# Variants of a minibinder against a bacterial AAA family ATPase

Target, a bacterial AAA family ATPase: MEKALKLLPLGTSDFENLRHRDQIYVDKTDMICELASVPGKFFFARPRRFGKSLLLSTFESLFRDGLKNFQGLKIEQLWTDKSTYKVIKLDFSRVKPEGTFEDFCQYFDNYLEAQFSLIGFKKEDNGLFLSNQIEIFLAGLSSSSLVLLIDEYDAPLTACLDNKEFFERVRNYLSRFYGILKANDRVLRFLFITGIKKFNKTSIFSELNNLSDVSLSPRFGTLLGYTHEEVETYFDGYLTQSASVLSVSRDELLRSLTKQYDGFCFERTTTKKVFAPWSLLKFFSEPEVGLLIIGLKAAEGPLR

Starting minibinder: MKTKEEFKKLAKEIFDRGKREGKSDEEVFLEMMRLQKEMRKHPDKKTVMDVLAYLDELIFRFFNGRN

The two are predicted to dock like this:
Amino acid sequence: MEKALKLLPLGTSDFENLRHRDQIYVDKTDMICELASVPGKFFFARPRRFGKSLLLSTFESLFRDGLKNFQGLKIEQLWTDKSTYKVIKLDFSRVKPEGTFEDFCQYFDNYLEAQFSLIGFKKEDNGLFLSNQIEIFLAGLSSSSLVLLIDEYDAPLTACLDNKEFFERVRNYLSRFYGILKANDRVLRFLFITGIKKFNKTSIFSELNNLSDVSLSPRFGTLLGYTHEEVETYFDGYLTQSASVLSVSRDELLRSLTKQYDGFCFERTTTKKVFAPWSLLKFFSEPEVGLLIIGLKAAEGPLR
Amino acid sequence: MKTKEEFKKLAKEIFDRGKREGKSDEEVFLEMMRLQKEMRKHPDKKTVMDVLAYLDELIFRFFNGRN
Repeated sequence: MEKALKLLPLGTSDFENLRHRDQIYVDKTDMICELASVPGKFFFARPRRFGKSLLLSTFESLFRDGLKNFQGLKIEQLWTDKSTYKVIKLDFSRVKPEGTFEDFCQYFDNYLEAQFSLIGFKKEDNGLFLSNQIEIFLAGLSSSSLVLLIDEYDAPLTACLDNKEFFERVRNYLSRFYGILKANDRVLRFLFITGIKKFNKTSIFSELNNLSDVSLSPRFGTLLGYTHEEVETYFDGYLTQSASVLSVSRDELLRSLTKQYDGFCFERTTTKKVFAPWSLLKFFSEPEVGLLIIGLKAAEGPLR
Repeated sequence: MKTKEEFKKLAKEIFDRGKREGKSDEEVFLEMMRLQKEMRKHPDKKTVMDVLAYLDELIFRFFNGRN
């Protein structure tokens, strides 16, 4: 009887769903534990489709529910924190500027109100701006009780790059939110900010004290992306299946995939490279289509 | 329409020219967004996805790999 392969995690950015569906999860939870074990504020840039949203969902599950969804993972033997936390996960792709600057402000404020309401914030009709009400709410929280996860932090700014005045107004408005976080550092257990690039390192990040940019840290170079060893271990069945479909040896297939997709090194002190996850997963999902993309010489034969 | 290789060459030229001419990070990124918009007109979605992946690599190296 042929053994069924676990589902590829293609298109899944929710950690709990990935675990409940028994999809392949390449275990990065040792590095996740290292980041999460002590209070800290981090910035972590990676290219699109490298799994930043899944990483944030993993932090969310860890801090909100402890080890509930981490059975059999490396972190199960490493994590010692017995507390659970209030967690807010913000996706700033949801607040791209459209229309006037005032429209942006309303979209951003409405989004913040909705997200903070999930942890008990209630806006009052008392004449204060939303930002002031959020600041008062934060000041009332216990020390080190809040986890804040920000995805696509740069999306609102990217959306208005072609209008310098509008860009600067949006940038300044976003900086107010980060200023509130700075003023309420006492309540932060963990802050994790992701995007594809560090927009002007003296911009909104100047509002946050002790923000650690770990994008190029040797400790976390393989936090996202799949190493050669991980591909061989976690995707062994897919490698064998794809090699059979393409009538090539497993070694030839792996060399071609490495040439095409394993070119990312995210830290300065090692040469360890990672595969781009989305590209590799897409290949495994349709290996005959991927043959043309990866340029296998036997498969491309002379045109007739 | 431009080929996959022509798009990749144009993308690299944006990075190289930006560095040579001392363009701001915002100017370089805006040029890459414009190229991305043109690439999305390409009828072959596999070509679009491959070139977009290449652009993401260039964006990371240019904006985060500097030092």

All structures and outcomes here are computed predictions, not experimental measurements.

## 1. D56K

Q: What is D56K likely to do to binding?

A: It is predicted to diminish it. D56, in binder helix 3, only grazes target P47 and R48, and the lysine mutant cannot be placed reliably. A positive charge beside R48 may be unwelcome. The starting design remains the current lead.

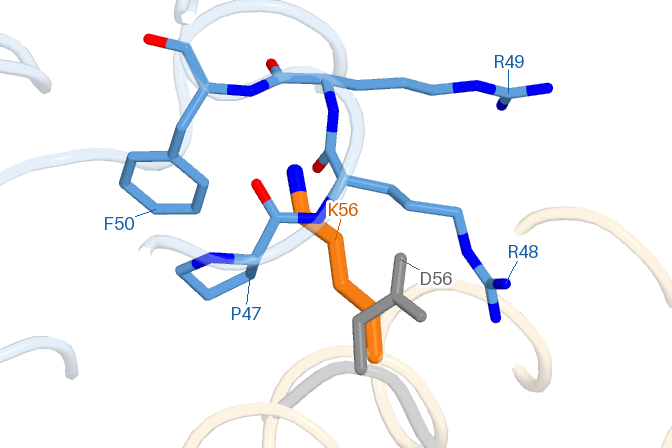
D56K overlaid on the earlier pose near target P47, R48 and R49, with the old side chain gray, the new one orange and target residues blue. Here and below, any dashes link polar atoms that lie close in one sampled model; the discussion ignores those that don't recur across predictions.

## 2. N64Q

Q: What verdict would you give N64Q?

A: Unfavourable; predicted binding goes down. N64, in binder helix 3, hydrogen bonds to the backbone of target I196 and K198. Glutamine's extra methylene may misplace the amide, though the mutant's pose is too uncertain to tell.

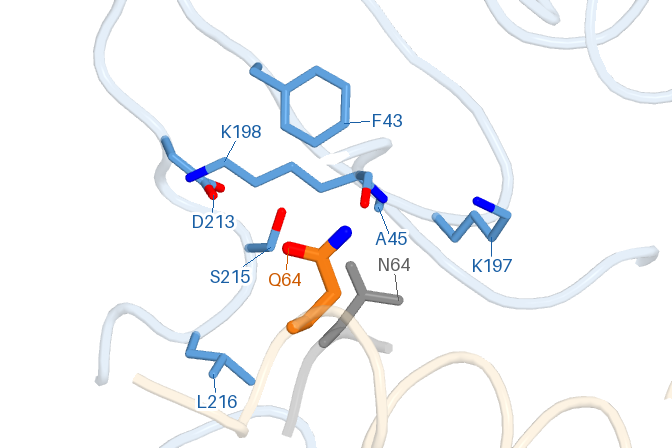
N64Q with target K197, K198, D213, S215 and L216.

## 3. E26K+D56N

Q: If E26K+D56N were the only difference from the current lead, would binding stay the same?

A: No, it is expected to decrease. In the lead, E26 in helix 2 rests against target L161 and F199, while binder D56 brushes target P47 and R48. The mutant has no dependable pose. Both substitutions remove negative charge, but their effects cannot be separated.

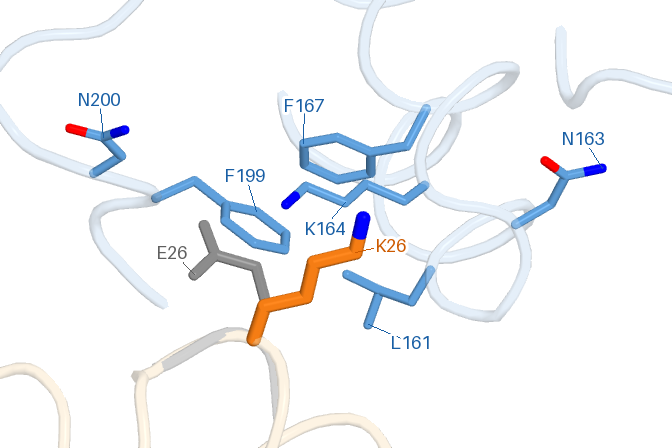
E26K overlaid on the earlier pose near target L161, K164 and F199.

## 4. M49L+F60Y

Q: Does M49L+F60Y compromise recognition of the target?

A: Yes, predicted recognition suffers. In binder helix 3, M49 touches target W278, and F60 nestles among target A45, R46, P47, L216 and F266. An added hydroxyl may suit that largely nonpolar site poorly, but with two substitutions and no trustworthy pose, the cause stays open.

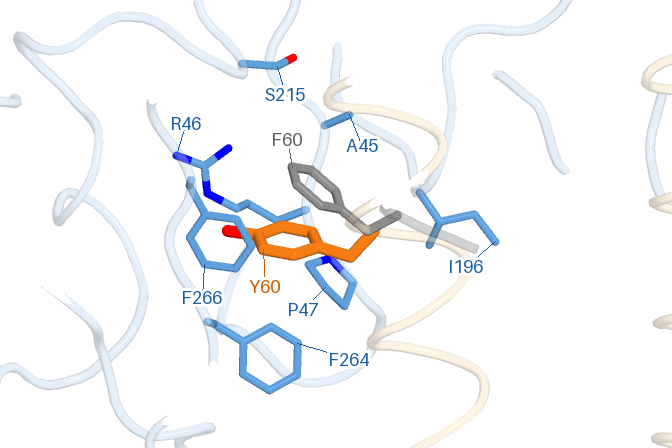
F60Y overlaid on the earlier pose near target A45, P47 and F266.

## 5. E57S+F60Y

Q: Suppose E57S+F60Y is introduced. What happens to binding?

A: Modelled binding decreases. Serine shortens binder E57, a helix 3 residue lying against target F264, and no convincing pose emerges. F60Y is shared with the previous mutant, which casts suspicion on it without isolating it.

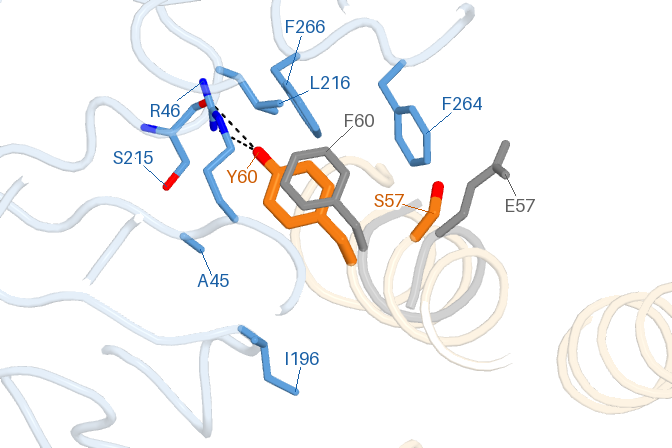
E57S+F60Y with target A45, L216, F264 and F266.

## 6. E57Y

Q: What is E57Y likely to do to binding?

A: It is predicted to enhance it. Where glutamate meets only target F264, tyrosine lies along F264, C265 and F266 and hydrogen bonds to the C265 backbone. A ring probably suits this hydrophobic loop better than a carboxylate.

The pose also shifts. Binder L30 reaches target L161 and binder Q36 hydrogen bonds to target R48, although binder R40 now sits near that same positive charge. Binder E26 leaves target L161 and F199, and binder F29 leaves target I196. This mutant becomes the current lead.

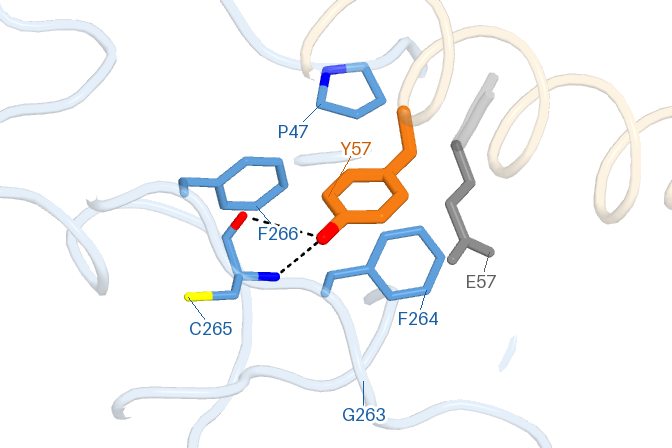
E57Y with target F264, C265 and F266.

## 7. D56H

Q: What verdict would you give D56H?

A: Strongly unfavourable; predicted binding falls sharply. In the lead's shifted pose, D56 contacts target P47, R48 and I196, forming a salt bridge with R48 and a hydrogen bond to its backbone. Histidine lacks the negative charge, which plausibly explains why the mutant finds no reliable placement.

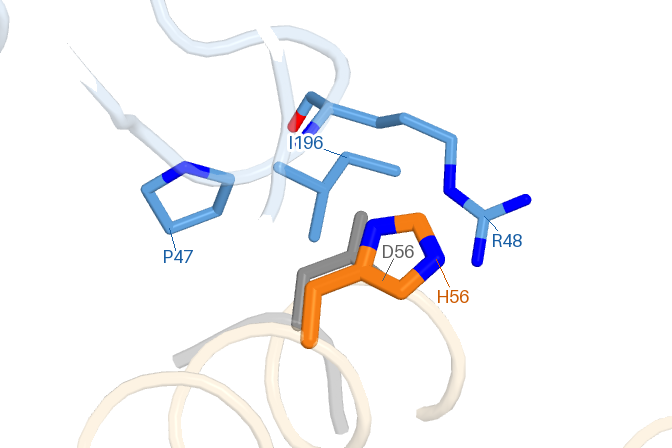
D56H overlaid on the earlier pose near target P47, R48 and I196.

## 8. R40W

Q: With R40W as the only change to the current lead, would binding stay the same?

A: Yes, it is expected to stay about the same. R40, in binder helix 2, lies near the like charge of target R48, whereas tryptophan makes no lasting target contact. Any repulsion therefore seems minor. The lead keeps R40.

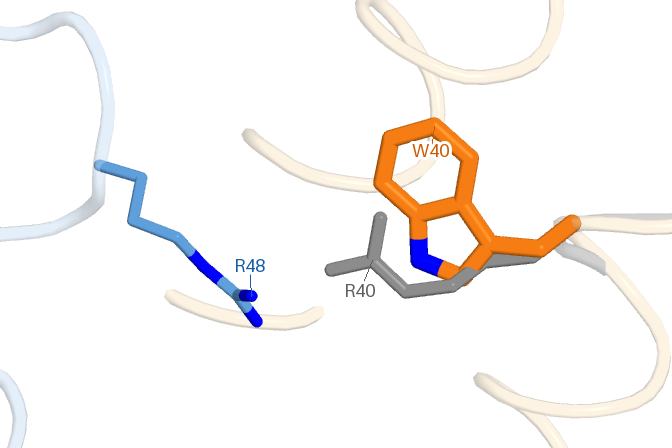
R40W with target R48.

## 9. R66L

Q: Does R66L compromise recognition of the target?

A: No, predicted recognition improves greatly. R66, in the binder's C-terminal loop, has no stable partner, while leucine settles against target R268. Binder K46 and A53 also gain contacts with target F283 and F264, respectively. Removing a positive charge near R268 may matter as much as the new packing. R66L joins E57Y in the current lead.

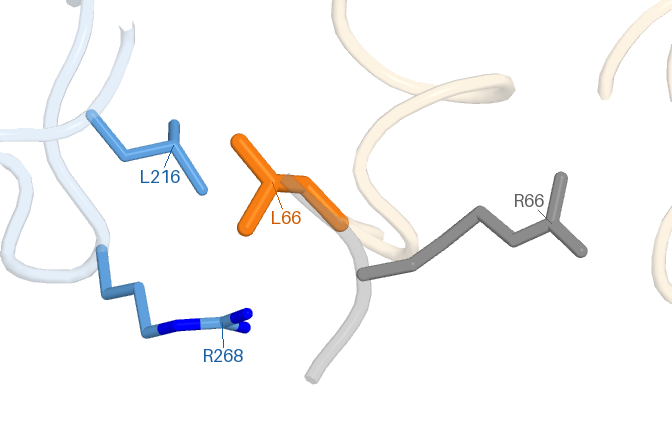
R66L with target L216 and R268, the old binder overlaid on the new pose.

## 10. F63N+N64Y

Q: Suppose F63N+N64Y is introduced. What happens to binding?

A: Modelled binding increases. At the end of binder helix 3, N63 keeps the contact F63 makes with target K197 and adds target K198, including a hydrogen bond to its backbone. Binder N64 touches only target L216 in the lead, whereas Y64 also reaches target K198, D213 and S215, hydrogen bonding to the last two. Binder F29 gains target F199.

Both new side chains appear to suit these polar loops, so neither earns sole credit. The pair is carried into the current lead.

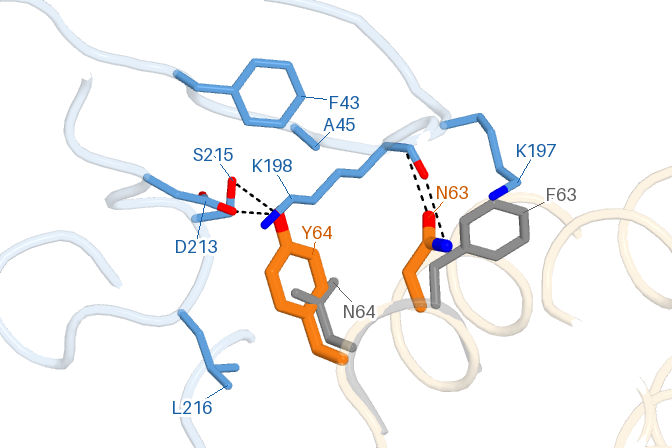
F63N+N64Y with target K197, K198, D213, S215 and L216.

## 11. F29N

Q: What is F29N likely to do to binding?

A: It is predicted to diminish it severely. F29, in binder helix 2, sits among target T158, L161, K197 and F199. Asparagine instead touches target K201, with the binder in a different pose. A small polar side chain probably cannot replace the ring as an anchor.

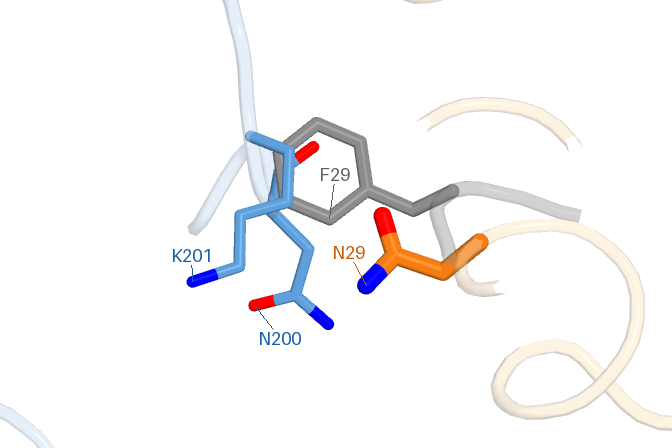
F29N with target N200 and K201, the old binder overlaid on the new pose.

## 12. F29W

Q: What verdict would you give F29W?

A: Neutral; predicted binding is roughly flat. Tryptophan retains target T158, L161 and K197, trades F199 for I196, and hydrogen bonds to T158. Binder D25 gains a salt bridge with target K197 and binder E26 meets target F199, but binder K46, A53 and Y57 lose some packing. Either large aromatic seems adequate, and the lead keeps F29.

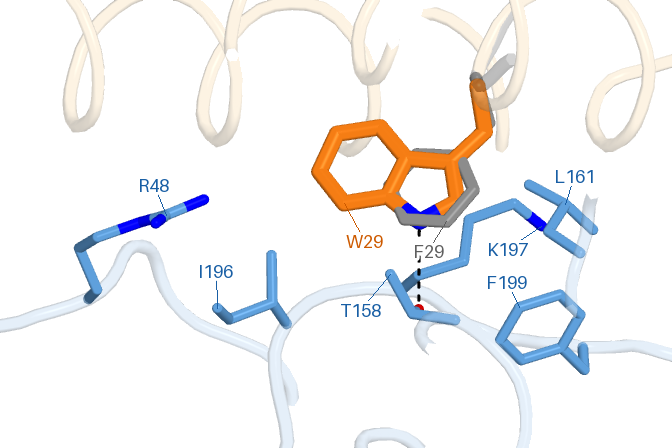
F29W with target T158, L161, I196, K197 and F199.

## 13. K8Y+L66E

Q: If K8Y+L66E were the only difference from the current lead, would binding stay the same?

A: Yes, little change is expected. K8, in binder helix 1, skims target Q260, while Y8 meets target P302. Binder L66 touches target L216 and R268; E66 keeps L216 and forms a salt bridge with R268. Binder M33 and Y54 gain contacts, and binder K46 loses target F283.

Position 66 may accept either packing or charge pairing, though the two substitutions could offset each other. Neither is kept.

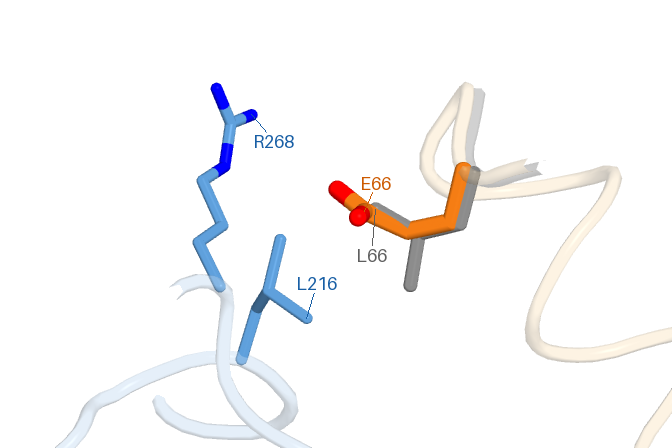
L66E with target L216 and R268.

## 14. Y57F

Q: Does Y57F compromise recognition of the target?

A: No, predicted recognition is essentially unaffected. Phenylalanine loses the hydrogen bond to the target C265 backbone but still covers F264, C265 and F266. This suggests that the ring supplies most of the benefit of E57Y. The lead keeps Y57.

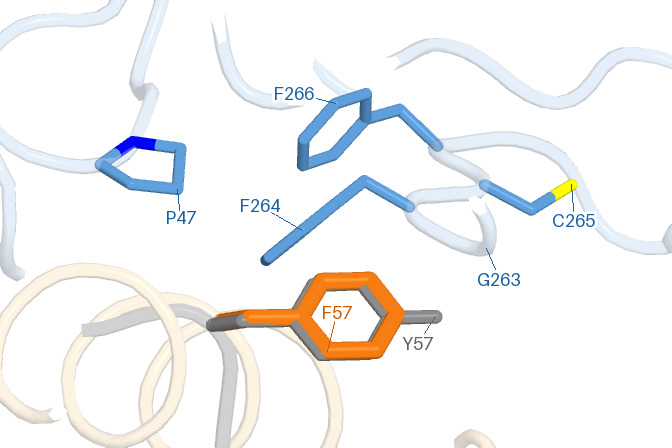
Y57F with target F264, C265 and F266.

## 15. M49L

Q: Suppose M49L is introduced alone. What happens to binding?

A: Modelled binding stays about level. Like methionine, leucine contacts target R49 and W278, although binder K46 loses target F283. This tolerance points further toward F60Y as the problem in mutant 4, with the caveat that the lead has since changed. M49 stays.

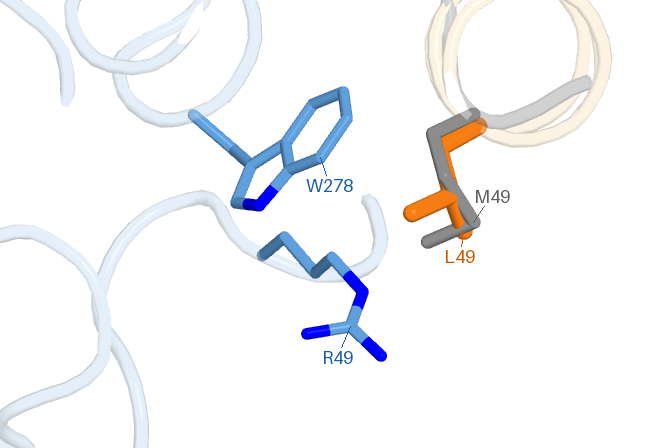
M49L with target R49 and W278.

## 16. K46I

Q: What is K46I likely to do to binding?

A: It is predicted to do very little. K46, in binder helix 3, hydrogen bonds to target Y261 and lies against target W278, K282 and F283. Isoleucine keeps only K282 and adds target I293, while binder M33 picks up target T158. The gains may balance the losses, or this position may contribute little. K46 stays.

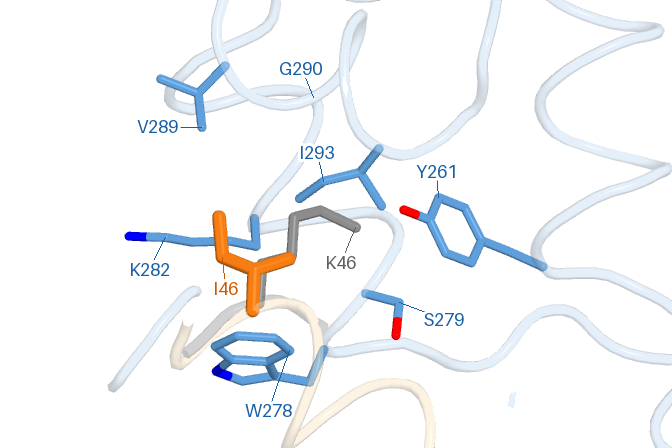
K46I with target Y261, W278, K282 and I293.

## What this target wants from a binder

The best design overall is mutant 10, which carries E57Y+F63N+N64Y+R66L. It has a confidently modelled interface and is predicted to bind far better than the start.

Final sequence: MKTKEEFKKLAKEIFDRGKREGKSDEEVFLEMMRLQKEMRKHPDKKTVMDVLAYLDYLIFRFNYGLN

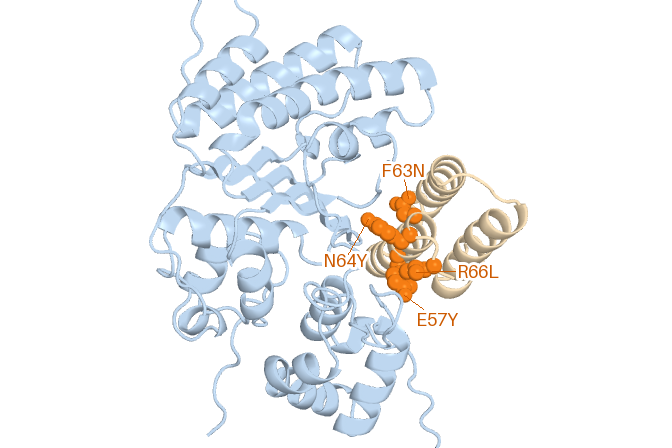
The final complex, with the target pale blue, the binder pale orange and the side chains of E57Y+F63N+N64Y+R66L as orange spheres.

The predictions favour an interface built on binder helix 3 and supported by a large aromatic, F or W, at position 29 in helix 2. Along helix 3, they favour aspartate at 56 facing target R48 and an aromatic ring, Y or F, at 57 against target F264 to F266. Binder position 60 is probably best left as phenylalanine. Binder N63 and Y64 together supply packing and hydrogen bonds around target K198, D213 and S215. At binder position 66, beside target R268, leucine is strongly preferred to arginine, and glutamate may also serve.

Binder positions 40, 46 and 49 tolerate the single substitutions tried. The predictions argue against giving up the negative charge at 56, putting a small polar residue at 29, lengthening asparagine to glutamine at 64 and, less certainly, adding a hydroxyl at 60.